# Variants of a minibinder against a plasmid stabilization protein

Target, a plasmid stabilization protein from the Rhizobium/Agrobacterium group: MKLRFTPDAVRDLEELRDWLMPRSPSGHRHVVSAIRAALLRIQDQPQSGRPTARPDIREAIEPRYGFILPYTVRGNVLWVLRVYNARRHPLIWTDDSFG

Starting binder, 79 residues: DLGLSNKDFFFILKVTVSEFKEVRKKGHAVIDAVFNGDRKAALKAASSLLKYYIDHFEPDEDNKYAIRMLKKAIKKLKQ

Modelled complex:
Amino acid sequence: MKLRFTPDAVRDLEELRDWLMPRSPSGHRHVVSAIRAALLRIQDQPQSGRPTARPDIREAIEPRYGFILPYTVRGNVLWVLRVYNARRHPLIWTDDSFG
Amino acid sequence: DLGLSNKDFFFILKVTVSEFKEVRKKGHAVIDAVFNGDRKAALKAASSLLKYYIDHFEPDEDNKYAIRMLKKAIKKLKQ
Repeated sequence: MKLRFTPDAVRDLEELRDWLMPRSPSGHRHVVSAIRAALLRIQDQPQSGRPTARPDIREAIEPRYGFILPYTVRGNVLWVLRVYNARRHPLIWTDDSFG
Repeated sequence: DLGLSNKDFFFILKVTVSEFKEVRKKGHAVIDAVFNGDRKAALKAASSLLKYYIDHFEPDEDNKYAIRMLKKAIKKLKQ
């Protein structure tokens, strides 16, 4: 199944990279790897995400760093709507989290 | 980051979650080389991925975009 990202999801990932990459390049690598794993999981199993109040929207939960990836399937395309941390201040943003 | 922009990085990230298994494998080699700061490995992996796109896909809009992005990234990696 093809994955596409909304502009909001792209912006979320750009903001994450802009903040994290200069502070902890290794942390950025680990976070990206965890997000990729979550994306591959929903690509393989589109019904694996958690249901939401919207029947057309499910959420992938990235368990290591606490990212939430709401998505919707339209035809043969999986749209990733956002990539955000549920707590607004994830542990992944500190050197201690990667270290 | 080997001189790659956010747009370059994002294209590479999208390749690593391609619906096509071989594209994912080659994209993974690119992103690993970028994370390791290994310019030579990144150039080799990106060149292999570009060749794969040219050899195995019809030139639709998505594949044309991928070829353009890879050619730009390869040019940056040679500098």

The site on the target had a helical part, running from Val10 to Met21 and from His28 to Gln43, and a strand from Lys2 to Phe5, preceded by Met1. It mixed hydrophobic side chains with charged ones, including several arginines.

All structures and binding effects here were computed, and none of the binders was made or assayed. Mutations refer to the binder. Each variant was built on the best design so far, the incumbent, and compared with it.

Variant 1. The mutation was p.Asn6Asp, and predicted binding worsened greatly. In helix 1, Asn6 had hydrogen-bonded to target Arg17 and Asp18. With aspartate, the binder adopted a different pose that placed this residue against target Val32. A negative charge near Asp18 may have disfavored the original arrangement in this background. The starting design remained the incumbent.

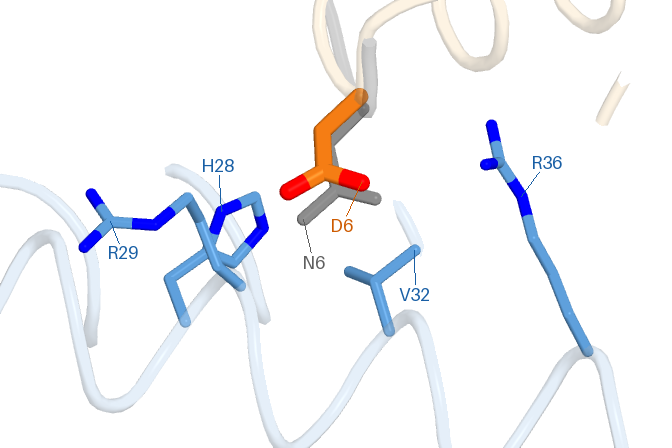
Close-up of p.Asn6Asp with the old binder laid onto the new pose, showing the old side chain in gray, the new in orange, and target His28, Arg29, Val32 and Arg36 in blue. In every panel, a dashed line is a polar contact in that particular model; some don't hold up in repeat predictions, and the text doesn't count them.

Variant 2. The model suggested that p.Phe35Met left affinity far lower than before. Phe35, in helix 2, had rested on target Arg29 and Val32, whereas the variant could not be placed reliably. The ring may have helped seat this version of the binder, but there were no dependable new contacts to examine. The mutation was dropped.

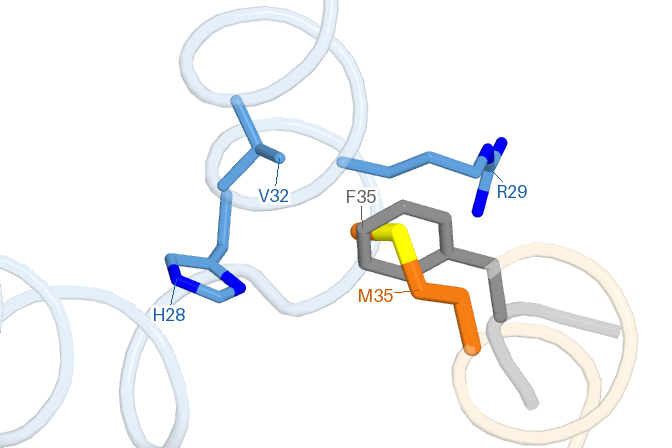
The p.Phe35Met mutation beside target His28, Arg29 and Val32.

Variant 3. The prediction for p.Thr16Ser was that binding went up. Thr16, in helix 1, had packed against target Arg36 and hydrogen-bonded to it. Serine kept both interactions and added a backbone hydrogen bond to the same arginine, while binder Arg24 gained contact with target Leu40. Removing the methyl group plausibly let the helix settle closer. This variant became the incumbent.

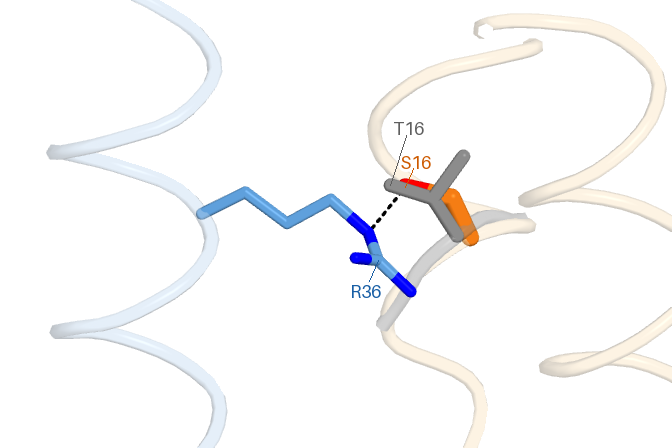
The p.Thr16Ser mutation beside target Arg36.

Variant 4. The p.Phe10Val variant was flagged as probably tighter than the incumbent in the model. In helix 1, Phe10 had lain against target Leu13, Glu14 and Arg17. Valine met target Phe5, Val10 and Leu13, a wholly nonpolar patch that seemed to suit a compact hydrophobic side chain. Binder Asn6 also gained packing on target Glu14, and binder Leu13 on target Leu13. The mutation was carried forward.

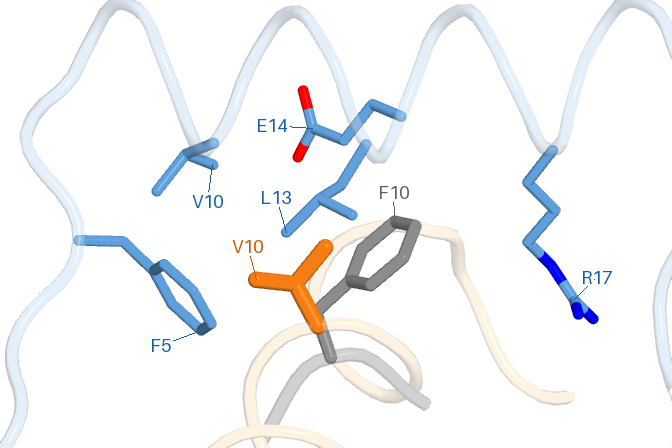
The p.Phe10Val mutation among target Phe5, Val10, Leu13, Glu14 and Arg17.

Variant 5. The mutations were p.Arg24Gln and p.Phe35Gln, both in helix 2, and predicted binding held. Arg24 had only grazed target Arg36, Leu40 and Gln43, and its replacement packed against Leu40. Gln35 kept the contact with target Arg29 but exchanged packing on Val32 for a hydrogen bond to target His28. Gains and losses may have cancelled. Neither mutation was kept.

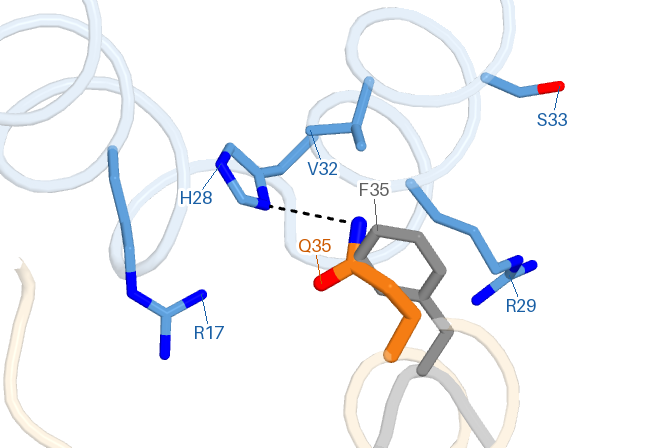
The p.Phe35Gln mutation with target Arg17, His28, Arg29, Val32 and Ser33.

Variant 6. The model suggested that p.Ile31Leu with p.Phe35Met left affinity higher than before. In helix 2, Leu31 packed against target Val32, which isoleucine had scarcely reached, and Met35 added target His28 to the Arg29 and Val32 contacts. Elsewhere, binder Asp1 reached target Met21, binder Leu4 made a backbone hydrogen bond to target Arg17, and binder Leu13 met target Phe5. Since methionine had fared badly in variant 2, its effect apparently depended on Leu31, the intervening mutations, or both. The pair entered the incumbent together.

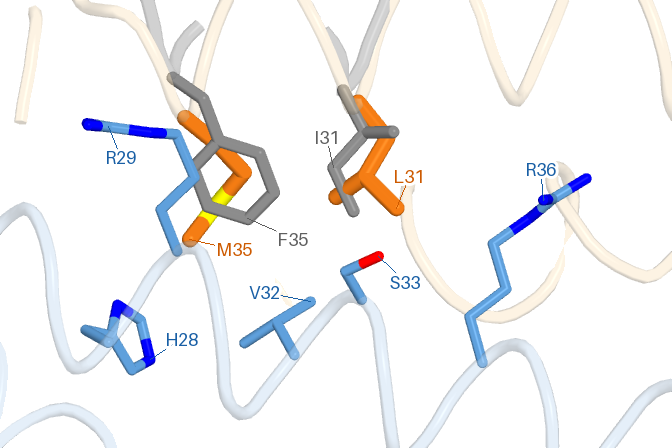
The p.Ile31Leu and p.Phe35Met mutations with target His28, Arg29, Val32, Ser33 and Arg36.

Variant 7. The computed call for p.Lys14Val was that binding stayed flat. Lys14, in helix 1, had touched target Phe5 while sitting near the like charge of target Arg4. Valine removed that charge and kept the packing, which suggested that the repulsion had cost little. The incumbent stood.

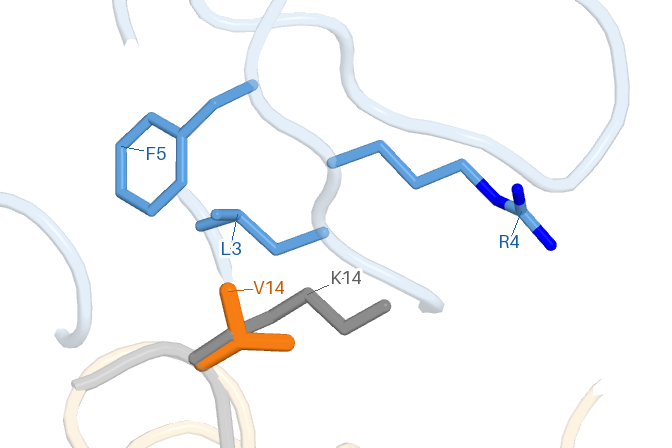
The p.Lys14Val mutation beside target Leu3, Arg4 and Phe5.

Variant 8. The p.Ser16Asp variant was flagged as probably much looser than the incumbent in the model. Aspartate packed against target Arg36 and formed a salt bridge in place of serine's hydrogen bonds. Binder Leu13 and Val17 both lost contact with that arginine, although binder Arg24 gained a hydrogen bond to target Gln43. Charge pairing apparently could not repay the disturbance around Arg36, and serine was retained.

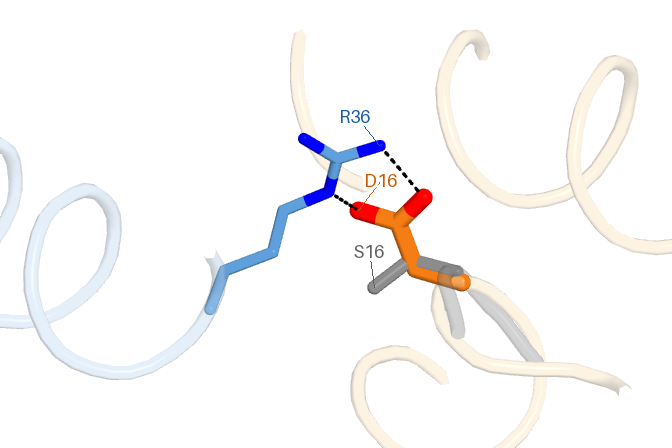
The p.Ser16Asp mutation next to target Arg36.

Variant 9. The mutation was p.Lys14Gln, and predicted binding held. Like valine, glutamine stayed against target Phe5 and removed the positive charge near target Arg4. Binder Val17 lost its contact with target Leu3. Neutralizing position 14 again brought no evident benefit, and lysine stayed.

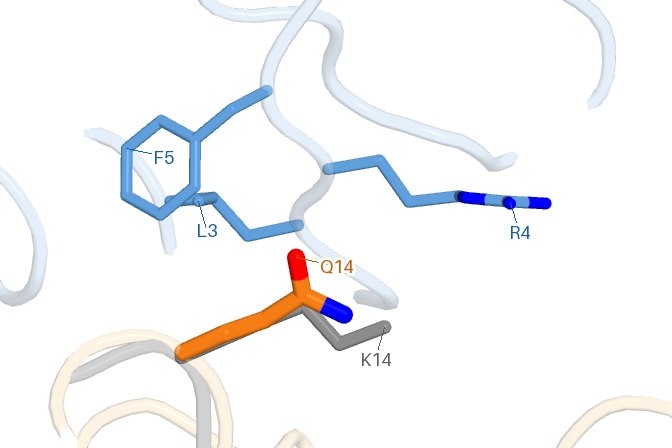
The p.Lys14Gln mutation with target Leu3, Arg4 and Phe5.

Variant 10. The model suggested that p.Glu19Pro left affinity about where it was. In the loop after helix 1, proline lay against target Met1 and Lys2 as glutamate had, though binder Val17 lost contact with target Leu39. The loop's packing therefore seemed not to require a carboxylate. The incumbent was unchanged.

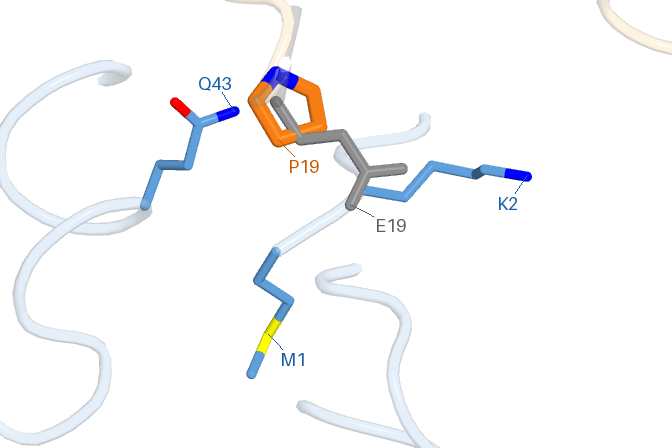
The p.Glu19Pro mutation with target Met1, Lys2 and Gln43.

Variant 11. The prediction for p.Lys14Met with p.Glu19Tyr was that binding went down. Met14 still touched target Phe5, but Tyr19 kept only target Met1 and lost Lys2. Binder Asp1 also left target Met21, and binder Leu13 left Phe5. Given the earlier tolerance at position 14, the bulky tyrosine was the likelier cause, although it was not tried alone. Both mutations were dropped.

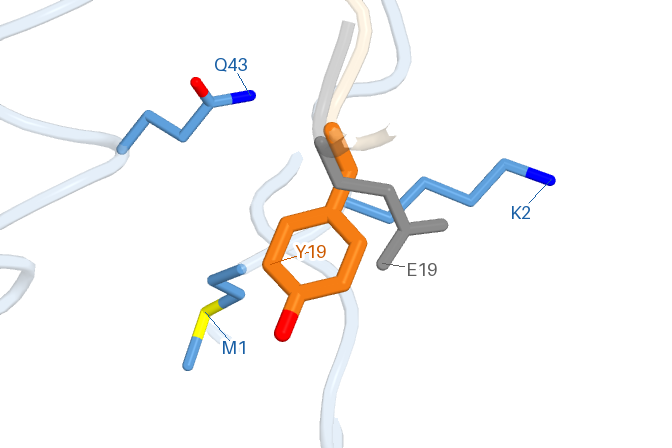
The p.Glu19Tyr mutation with target Met1, Lys2 and Gln43.

Variant 12. The p.Val10Tyr variant was flagged as probably looser than the incumbent in the model. Tyrosine touched target Val10 but no longer Phe5. The contacts of binder Asp1, Leu4 and Met35 with target Met21, Arg17 and His28, respectively, also disappeared. As with the original phenylalanine, an aromatic ring seemed too large for this patch. Valine was kept.

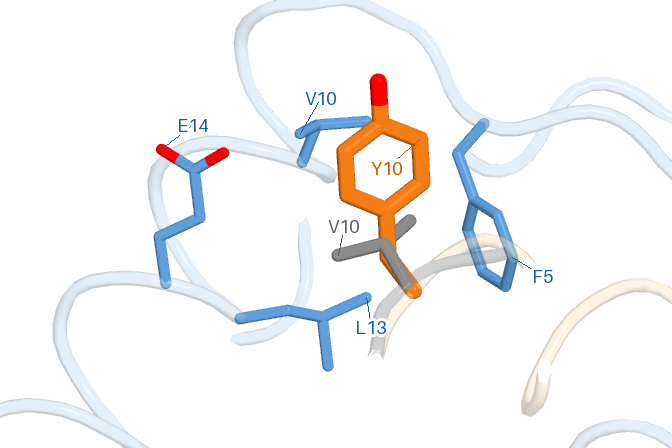
The p.Val10Tyr mutation among target Phe5, Val10, Leu13 and Glu14.

Variant 13. The mutations were p.Glu19Trp and p.Met35Asp, and predicted binding worsened. Trp19 preserved the contacts with target Met1 and Lys2, while the short, charged Asp35 kept target Arg29 but lost His28 and Val32. Binder Arg24 gained a hydrogen bond to target Gln43, yet the contacts that binder Asp1, Leu4 and Leu13 had acquired in variant 6 were gone. Reduced packing at position 35 was a plausible cause, though tryptophan could have contributed. Neither was kept.

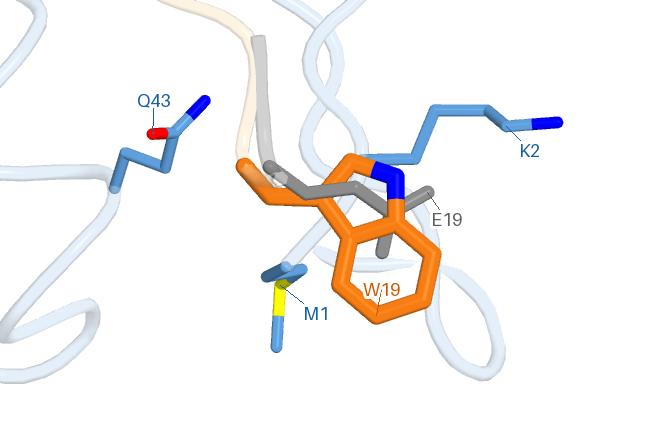
The p.Glu19Trp mutation with target Met1, Lys2 and Gln43.

Variant 14. The model suggested that p.Leu4Lys with p.Arg24Phe left affinity far lower than before. Leu4, in the N-terminal loop, had made a backbone hydrogen bond to target Arg17, and Arg24 had brushed target Arg36 and Leu40. No trustworthy pose emerged, so contacts could not explain the loss or assign it to either mutation. The incumbent stood.

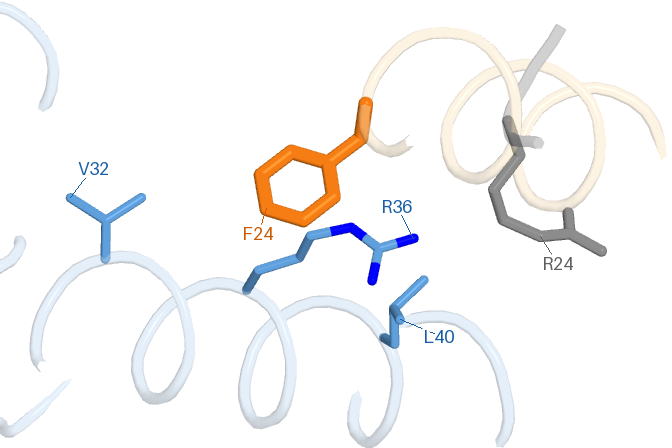
The p.Arg24Phe mutation, with the variant laid onto the earlier design's pose, near target Val32, Arg36 and Leu40.

Variant 15. The computed call for p.Asp1Met with p.Ser16Gln was that binding fell steeply. Binder Asp1 had rested on target Met21, and Ser16 had hydrogen-bonded to target Arg36. The variant's placement was uncertain. Crowding of Arg36 by glutamine would fit the earlier results at position 16, but the terminal mutation could not be excluded. Both were discarded.

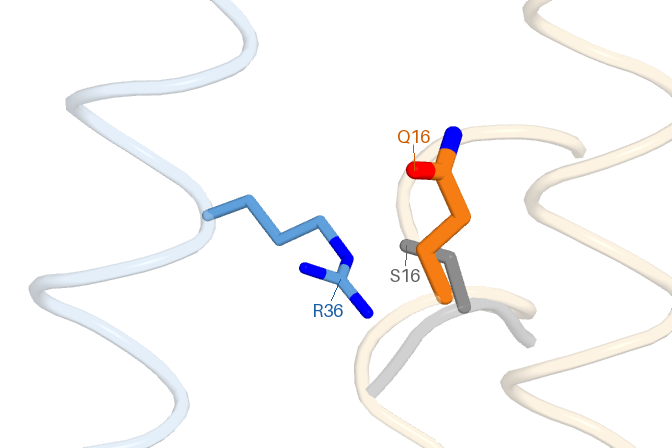
The p.Ser16Gln mutation beside target Arg36.

Variant 16. The pair p.Asn6Asp and p.Met35Glu was flagged as probably indistinguishable from the incumbent in predicted binding. Both acids formed salt bridges with target Arg17. Asp6 still touched target Glu14 but sat near the like charge of Asp18, formerly a hydrogen-bond partner. Glu35 hydrogen-bonded to target His28 and kept Arg29 while losing Val32. Binder Asp1 and Leu4 lost their target contacts. The salt bridges may have offset these costs, and either Glu35 or the changed background could explain the contrast with variant 1. The pair was not adopted.

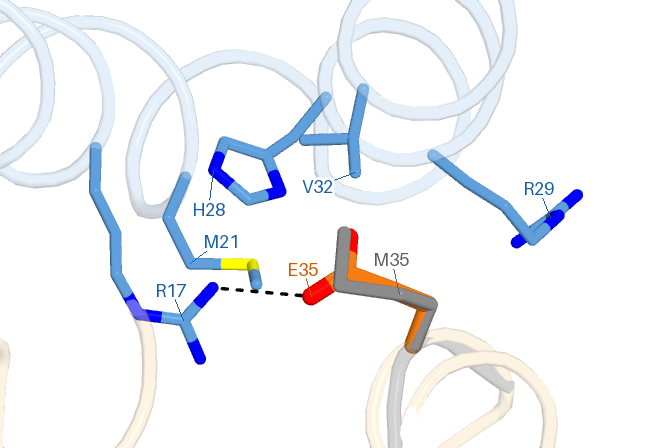
The p.Met35Glu mutation with target Arg17, Met21, His28, Arg29 and Val32.

Variant 17. The mutation was p.Leu4Glu, and predicted binding worsened. Glutamate lost the backbone hydrogen bond to target Arg17 and found no stable partner. Binder Asn6 also lost its bond to Arg17 and binder Asp1 left target Met21, although binder Phe9 gained contact with target Leu13. Leucine may have helped position the N-terminal loop, and it was retained.

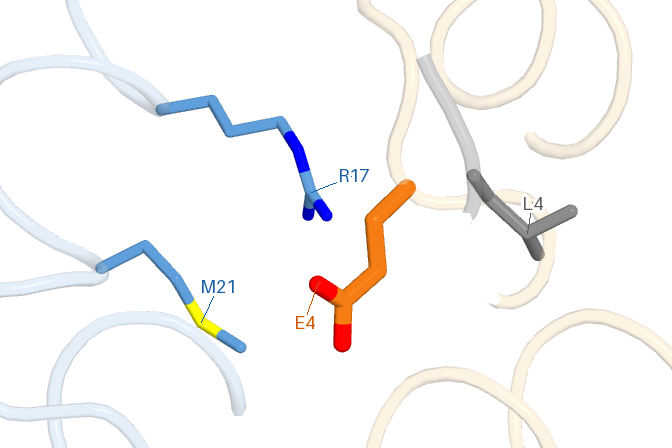
The p.Leu4Glu mutation with target Arg17 and Met21.

Variant 18. The model suggested that p.Phe9Ala with p.Ser16Leu left affinity far lower than before. In helix 1, Phe9 had packed against target Arg17, His28 and Val32, and Ser16 had hydrogen-bonded to target Arg36. The variant had no reliable binding mode. Either removing the ring or putting nonpolar bulk beside Arg36 could have been responsible. Neither mutation was kept.

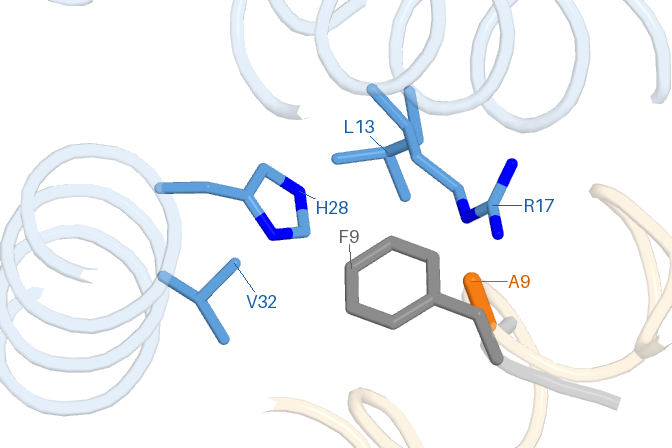
The p.Phe9Ala mutation among target Leu13, Arg17, His28 and Val32.

Variant 19. The prediction for p.Val17His was that binding went down. In helix 1, histidine retained valine's contacts with target Leu3, Arg36, Leu39 and Leu40 and its backbone hydrogen bond to Gln43, adding packing on Gln43. Its neighbors changed partners, however. Binder Leu13 lost target Leu39, binder Leu31 moved from target Val32 to Arg36, and binder Glu19 traded target Met1 for a hydrogen bond to target Asn76. The larger, polar ring probably fitted this mostly aliphatic pocket poorly. Valine stayed.

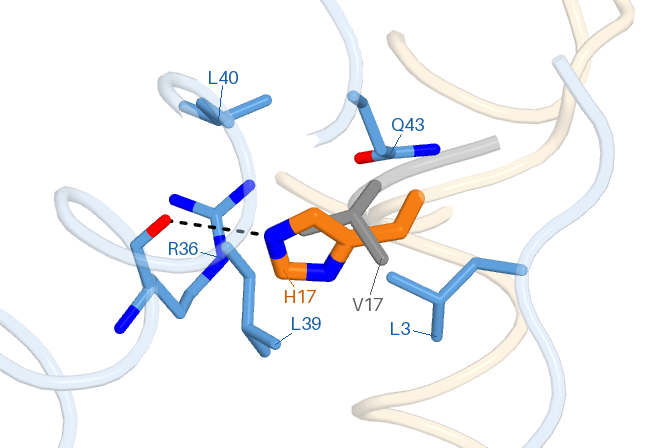
The p.Val17His mutation among target Leu3, Arg36, Leu39, Leu40 and Gln43.

The best design overall was variant 6, which carried p.Phe10Val, p.Thr16Ser, p.Ile31Leu and p.Phe35Met. It was predicted to bind far better than the start, and its interface was modelled with confidence.

Final binder: DLGLSNKDFVFILKVSVSEFKEVRKKGHAVLDAVMNGDRKAALKAASSLLKYYIDHFEPDEDNKYAIRMLKKAIKKLKQ

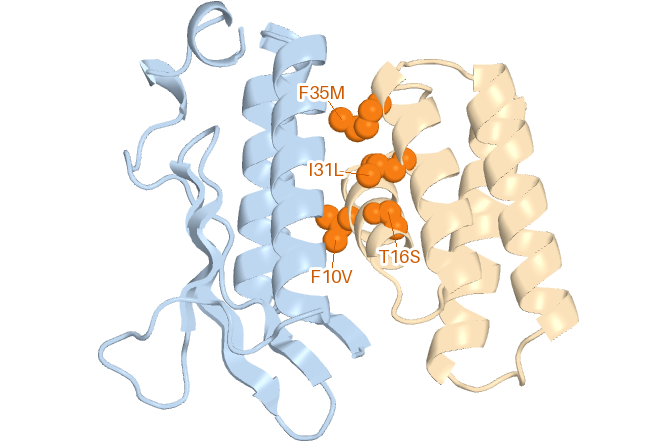
The whole final complex, with the target in pale blue, the binder in pale orange and the side chains that differ from the start as orange spheres.

The predictions favored a hydrophobic face on binder helix 1, formed by Phe9, Val10, Leu13 and Val17, with compact aliphatic side chains at positions 10 and 17. Position 16 did best with a small serine hydrogen-bonding to target Arg36, which binder His28 also engaged. Binder Leu4 and Asn6 held target Arg17 through hydrogen bonds. In helix 2, Leu31 and Met35 were favored as a pair around target Val32. Binder Asp62 formed salt bridges with target Lys2 and Arg4, although it was never varied, and neither were binder Leu13 and His28.

Binder position 14 tolerated valine or glutamine, and position 19 tolerated proline. The predictions argued against rings at 10 and 17, anything larger than serine at 16, and charge at 4. Aromatics at 19 and loss of the ring at 9 were also suspect, but only from paired mutations. Changes at 6 and 35 depended on the surrounding sequence and were best judged in the binder that would carry them.